# A helical minibinder against the methyltransferase RsmD

The starting design was a 64-residue helical minibinder that lay with its first two helices against RsmD, the 16S rRNA (guanine(966)-N(2))-methyltransferase from Alphaproteobacteria.

Target sequence: MRIVGGSHRGRVLNAPEGRDTRPTLDRVREALFNILSHASRWYEDDFHPLYDGVVLDAYAGSGALGLEALSRGASKAVFFDTDRKAIAIVEQNIDTLKVGNQAKAQRADATKPPRAIEPASMIFLDPPYGKDLLEPSITALATAGWIDANTLIIAERDPRDPQIGLAGFELCDSRKYGRCQIDIGRMAG

Starting binder sequence: LSYASRLVLRRAFGSAVKRVQEYLSARGASPEEQSRGFLELFKRFRESDEWKELERRLAERDAR

Here is the predicted structure of the unmutated complex.
């Protein structure tokens, strides 16, 4: 697993034991961030959620999504995971990339998150499949101040799972990559 | 900087990205080529006198 673009391109990341680290996931992340580099097209006022943004990687694992965002120009990234071993790996990867001044990893449950200092401009939600965690996470993050009308939500789900049905969620794009579906959307203001 | 001032910065950069996107699309640039161009633009823009001056003005505004 490696950073595929930006200032840290080519840097190798550690991954939690038993997590999928195949090169196909690097390709999916590359394709996703090419889409996200054009995300201002979903905003009428030229707002760009990635560049100089605050990113939340709410089911961090290795932190690959949040760290790629930093490499591509996000100003800060926050990482949640409930697994202590995953947080230790995220911290190792932060140290490897020398981005400690831009990154904070903490053991947290995205369905019961700590209060935000400010809304995130971009939130990645890649929960384990089959746990019905997407809608509870979005609801809890909104309540805790992580989501406003500018926040772009990037949610990975099993293609067989129902679409996000949360009132006010507006889909901007949806892409299938093999056995995963990535929905990109915003909560209505 | 305040959240509101940081939004001003993000909109200023987004406007620059839109101009570069229009230029590169008119020249037939691939999505990968455009993504590399935006990344280079971001690095230069963050280091520019224009960005630094905008940050300075916003910091003064926030302090009032």
């Amino acid at each position: 697993m490696r950073i595929v673009g930006g200032s840290h391109r080519g840097r190798v990341l550690n991954a939690p034991e038993g997590r999928d680290t195949r090169p196909t996931l690097d390709r999916v992340r590359e394709a996703l961030f090419n889409i996200l580099s054009h995300a201002s097209r979903w905003y009428e006022d030229d707002f760009h959620p990635l560049y100089d943004g605050v990113v939340l990687d709410a089911y961090a694992g290795s932190g690959a999504l949040g760290l790629e965002a930093l490499s591509r120009g996000a100003s800060k990234a926050v990482f949640f995971d409930t697994d202590r071993k995953a947080i230790a790996i995220v911290e190792q990867n932060i140290d490897t990339l020398k981005v400690g001044n831009q990154a904070k990893a903490q053991r947290a449950d995205a369905t019961k998150p700590p209060r935000a200092i400010e809304p995130a401009s971009m939130i990645f939600l890649d929960p384990p499949y089959g746990k019905d965690l997407l809608e509870p996470s979005i609801t809890a993050l909104a309540t805790a101040g992580w989501i406003d009308a500018n926040t772009l939500i990037i949610a990975e789900r099993d293609p067989r799972d129902p679409q996000i049905g949360l009132a006010g969620f507006e889909l901007c794009d949806s892409r299938k990559y093999g056995r995963c579906q990535i929905d990109i959307g915003r909560m209505a203001g | 900087l305040s959240y509101a001032s940081r939004l001003v910065l993000r909109r200023a950069f987004g406007s620059a990205v839109k101009r570069v996107q229009e230029y590169l699309s008119a020249r037939g640039a691939s999505p990968e080529e455009q993504s590399r161009g935006f990344l280079e633009l971001f690095k230069r823009f963050r280091e520019s006198d224009e960005w630094k001056e905008l940050e300075r003005r916003l910091a003064e505004r926030d302090a009032r």

Along helix 1, binder R6, R11 and K18 formed salt bridges with target E118, D45 and D46, respectively. Binder L7 and R10 rested on target F47, and binder F13 and V17 on target Y51. Helix 2 set F38 against target S37 and H38, and F42 against target Y51, D52 and G73.

All structures and effects described here were computed from models of the interface, not measured. Each mutant was made from the baseline, the best design up to that point, and compared with it.

## Helix 1 and the acidic residues

Binder S15, which hydrogen-bonded to target D46, was changed by S15->R. The mutation was predicted to be advantageous and entered the baseline. The arginine lay against target D46, and binder V17 gained contact with target H48. A long, positive side chain probably suited this acidic surface.

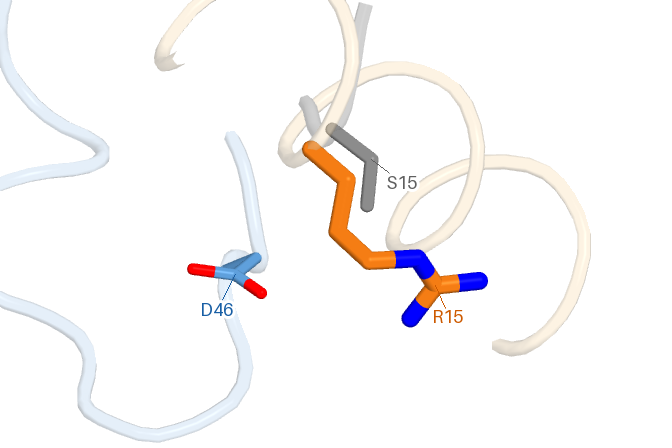
S15->R beside target D46, with the old side chain in gray, the new one in orange and target residues in blue. Each close-up shows one of several predicted models, with close polar atoms joined by dashes; the description keeps to bonds found in a majority of the models.

R11->E replaced an arginine that touched target F47 and formed a salt bridge with target D45. It was predicted to be severely damaging. The binder could not be placed reliably, plausibly because attraction to the aspartate had become repulsion.

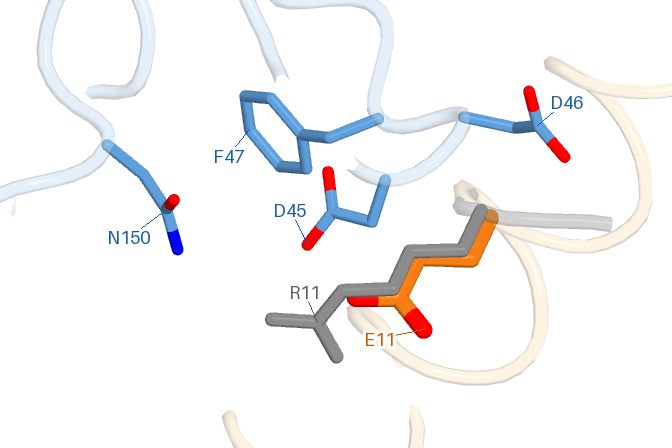
R11->E with target D45, D46, F47 and N150.

R6->Y put an aromatic ring in place of the arginine paired with target E118. The predicted damage was severe, and no dependable binding arrangement emerged. Tyrosine can hydrogen-bond but carries no positive charge, so loss of the salt bridge was a likely cause.

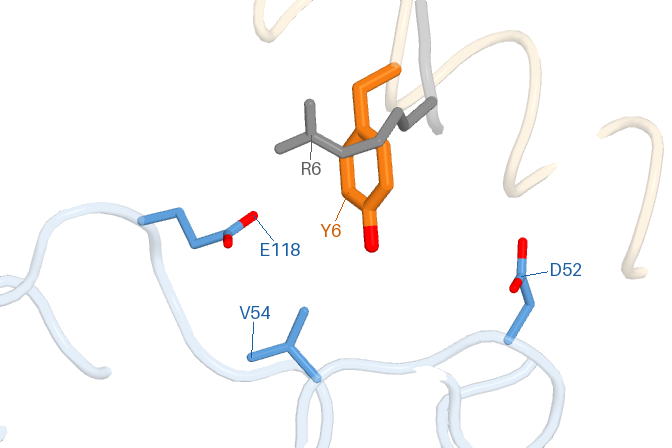
R6->Y near target D52, V54 and E118.

R15->E + F38->L altered both the arginine beside target D46 and the helix 2 ring that, in the baseline, touched target S37, H38 and Y51. The pair was predicted to be highly damaging and gave no trustworthy complex. Repulsion from target D46 may have contributed, but could not be separated from removal of the ring.

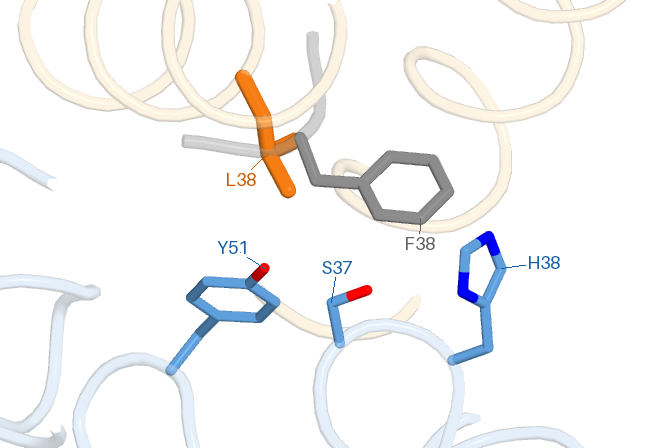
F38->L with target S37, H38 and Y51.

R11->M substituted a long, neutral side chain for the arginine on target D45 and F47. This was predicted to be strongly damaging. Methionine still reached target D45 but lost the salt bridge and the contact with target F47, and a new bridge from binder R15 to target D46 did not compensate. Together with R11->E, this suggested that the position needed positive charge as well as length.

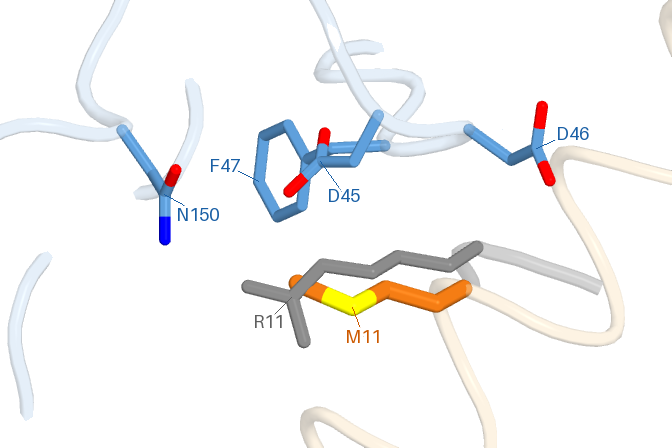
R11->M with target D45, D46, F47 and N150.

In Y3->W + K18->R, the original tyrosine touched target E118 and P119 and hydrogen-bonded to target D148. The lysine paired with target D46 and bonded to the backbone of target S40 and Y43. Severe damage was predicted, with the binder's placement left uncertain. Both mutations preserved chemical class, but either larger side chain might have upset the hydrogen-bond geometry.

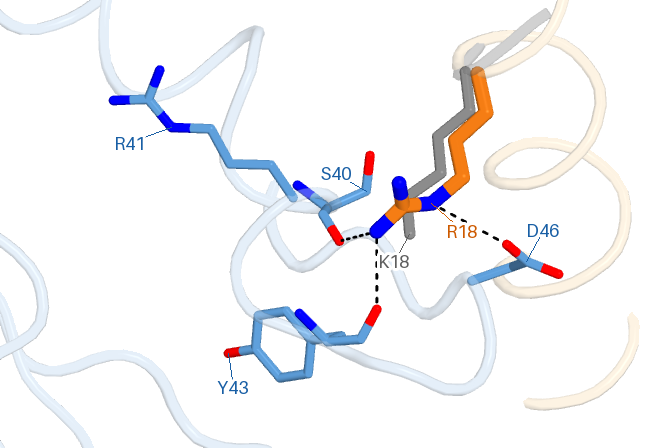
K18->R among target S40, R41, Y43 and D46.

## Polar positions across the helices

S35->T added a methyl group to a helix 2 serine that, in the baseline, hydrogen-bonded to target R72. The mutation was predicted to be damaging. Threonine kept that bond, while contacts elsewhere were both gained and lost, leaving no clear explanation.

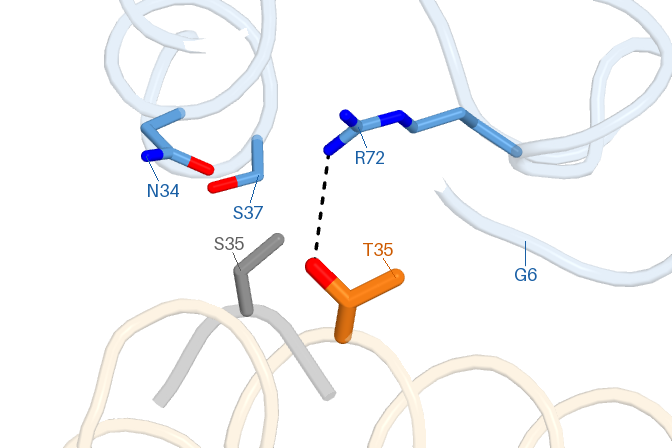
S35->T with target G6, N34, S37 and R72.

R6->L + R10->E replaced two arginines. Binder R6 paired with target E118, while binder R10 lay on target F47 and D52 and hydrogen-bonded to target S121 and the target H48 backbone. The mutant was predicted to be severely damaging, and its bound position was unresolved. Removing positive charges while placing a carboxylate near target D52 probably made a poor electrostatic match.

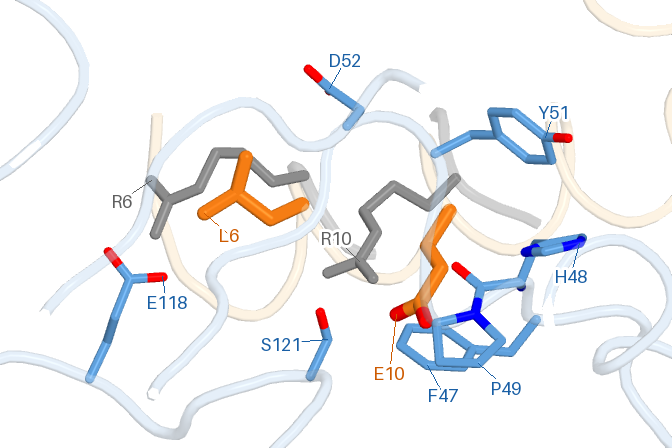
R6->L + R10->E laid onto the earlier design's pose, with target residues including F47, H48, D52, E118 and S121.

K18->M + S35->N changed the lysine held by target S40, Y43 and D46 and the serine bonded to target R72. The combination was predicted to be very damaging and yielded no reliable model of the complex. Methionine could not reproduce the lysine's polar bonds, although the larger residue at binder position 35 may also have mattered.

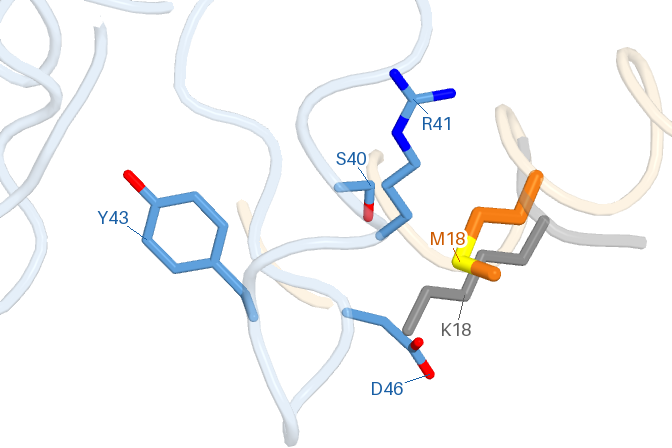
K18->M among target S40, R41, Y43 and D46.

K18->R + E50->W altered the same lysine along with a helix 3 glutamate that had no lasting contact with the target. It was predicted to be damaging. Arginine retained the salt bridge to target D46 but not the backbone hydrogen bonds, and tryptophan found no stable partner. The lost bonds offered one explanation, though neither mutation was examined alone.

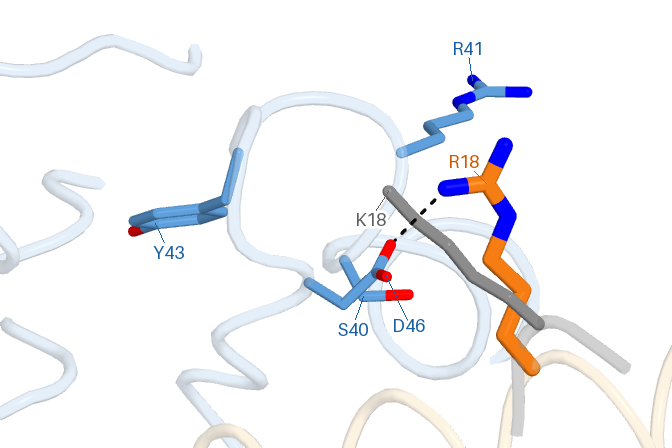
K18->R beside target S40, R41, Y43 and D46.

R6->M + Q34->D exchanged the partner of target E118 and a glutamine resting on target H38. Heavy damage was predicted, with no convincing bound arrangement. This was consistent with a need for positive charge at binder position 6, but the added aspartate could have shared the blame.

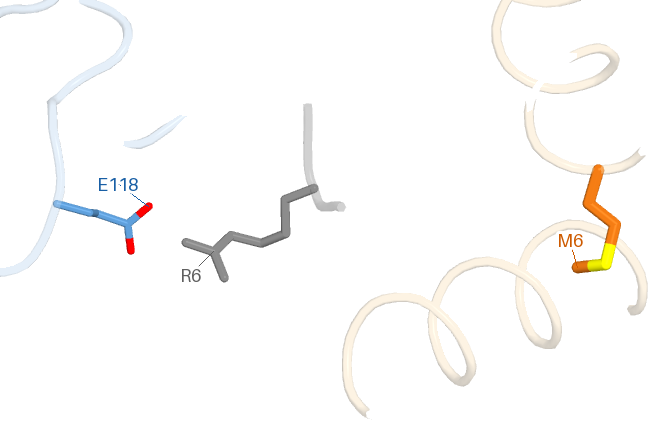
R6->M laid onto the earlier design's pose, beside target E118.

## Helix 2 and the surface around target Y51

R6->L + F38->V replaced the arginine bridging to target E118 and the ring against target S37, H38 and Y51. The pair was predicted to be damaging. Leucine only grazed target E118, valine touched only target Y51, and binder R10 lost its hydrogen bond to target S121. The missing salt bridge was again a plausible cause.

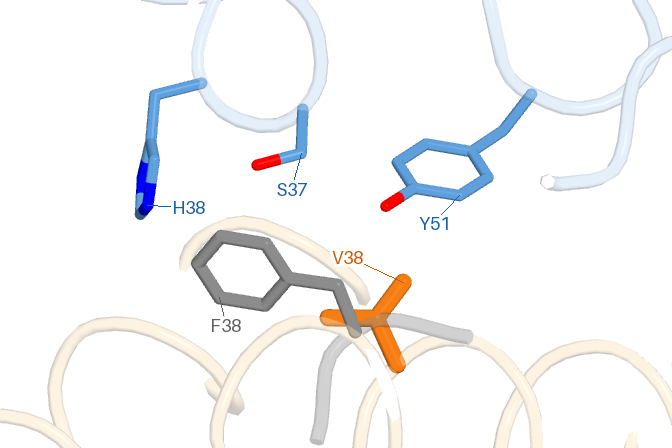
F38->V with target S37, H38 and Y51.

F38->V + F42->Q combined the same valine mutation with replacement of the ring lying on target Y51, D52 and G73. This mutant was predicted to be advantageous, and both mutations joined S15->R in the baseline. Valine kept contact with target Y51, while glutamine hydrogen-bonded to target D52 and the backbone of target G73. An amide may have suited these polar groups better than a phenyl ring, although the gain could be assigned only to the pair.

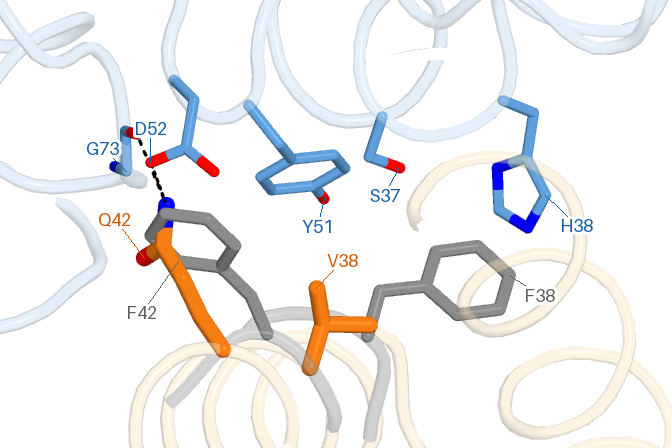
F38->V + F42->Q with target S37, H38, Y51, D52 and G73.

V38->I slightly enlarged the side chain now touching target Y51. It was predicted to be tolerated, with essentially no change, and the baseline kept valine. Isoleucine made the same contact, so its extra carbon apparently added little.

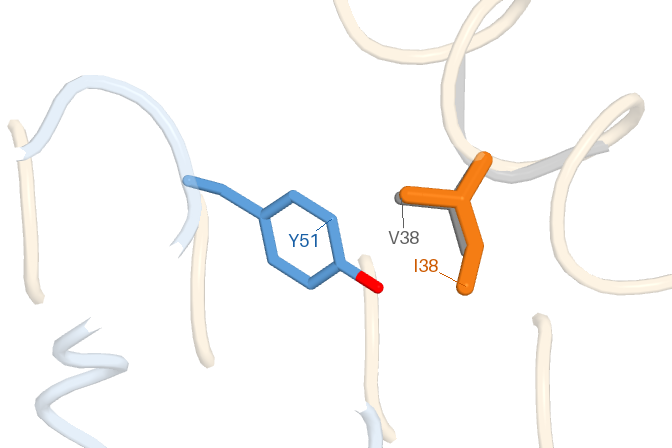
V38->I beside target Y51.

## Helix 1 and the aromatic residues

L7->P replaced the leucine resting on target F47. The mutation was predicted to be severely damaging. Proline made no persistent contact, and binder Y3 lost its hold on target E118, P119 and D148. Because proline lacks the backbone NH used in helical hydrogen bonding, it probably disturbed the start of helix 1.

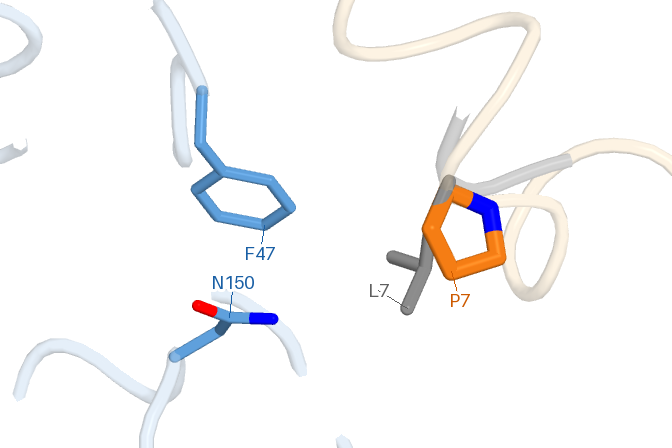
L7->P with target F47 and N150.

L7->D put a short, acidic residue at the same site on target F47. It was predicted to be highly damaging. Aspartate only brushed target F47 and N150, and binder R10 lost hydrogen bonds to target S121 and the backbone of target P49 and Y51. Both mutants at this position suggested that the leucine's nonpolar contact helped seat its neighbours.

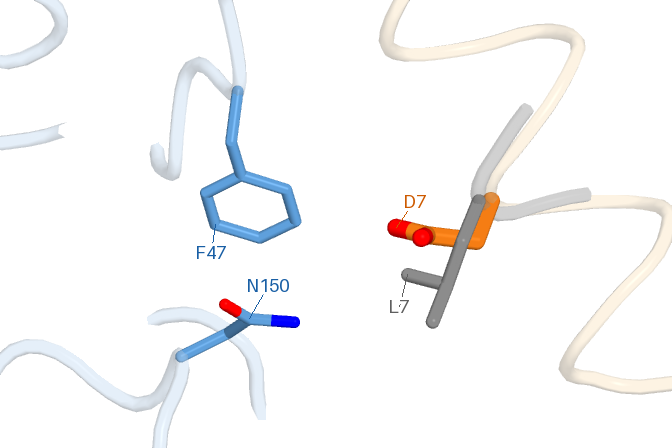
L7->D with target F47 and N150.

F13->M exchanged a ring lying on target Y51 for a flexible side chain. The mutation was predicted to be advantageous and was kept. Methionine lay against target D52, binder Q42 gained contact with target Y51, and binder L39 reached target S7, although binder K18 lost its salt bridge to target D46. The slimmer residue may have allowed helix 2 to settle more closely.

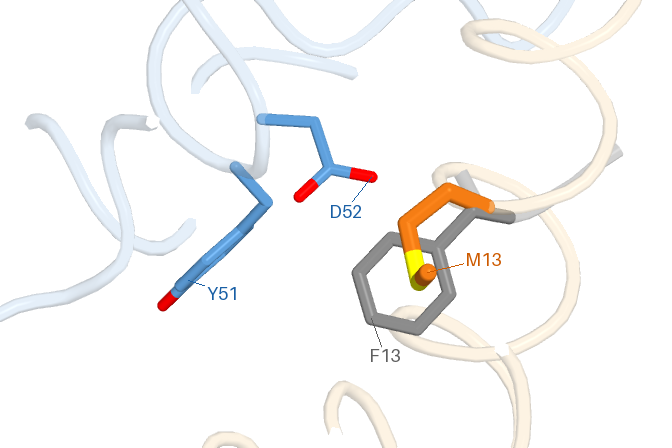
F13->M beside target Y51 and D52.

## The whole interface

The best design carried S15->R + F38->V + F42->Q + F13->M. Its interface was modelled with confidence and was predicted to be far better than that of the starting design.

Final binder sequence: LSYASRLVLRRAMGRAVKRVQEYLSARGASPEEQSRGVLELQKRFRESDEWKELERRLAERDAR

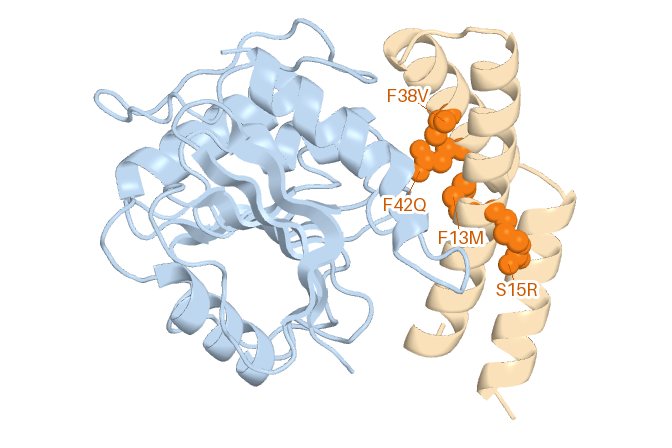
The final complex, with the target in pale blue, the binder in pale orange and side chains that differ from the start as orange spheres.

The predictions favored a positively charged helix 1, with binder R6, R11 and R15 facing target E118, D45 and D46, and binder R10 hydrogen-bonding to the target backbone around H48 to Y51. They also favored leucine at binder position 7 against target F47. Binder Y3 and R46 kept their polar contacts with target D148 and D52, though neither was varied alone.

Around target Y51 and D52, the models preferred less bulky binder side chains to phenylalanine: methionine at 13, and valine or isoleucine at 38 together with glutamine at 42. They disfavored mutants that neutralized or reversed the helix 1 arginines, put proline or aspartate at binder position 7, or enlarged binder S35. Mutants replacing binder K18 also fared poorly, but each carried another mutation, so the case for keeping that lysine was less certain.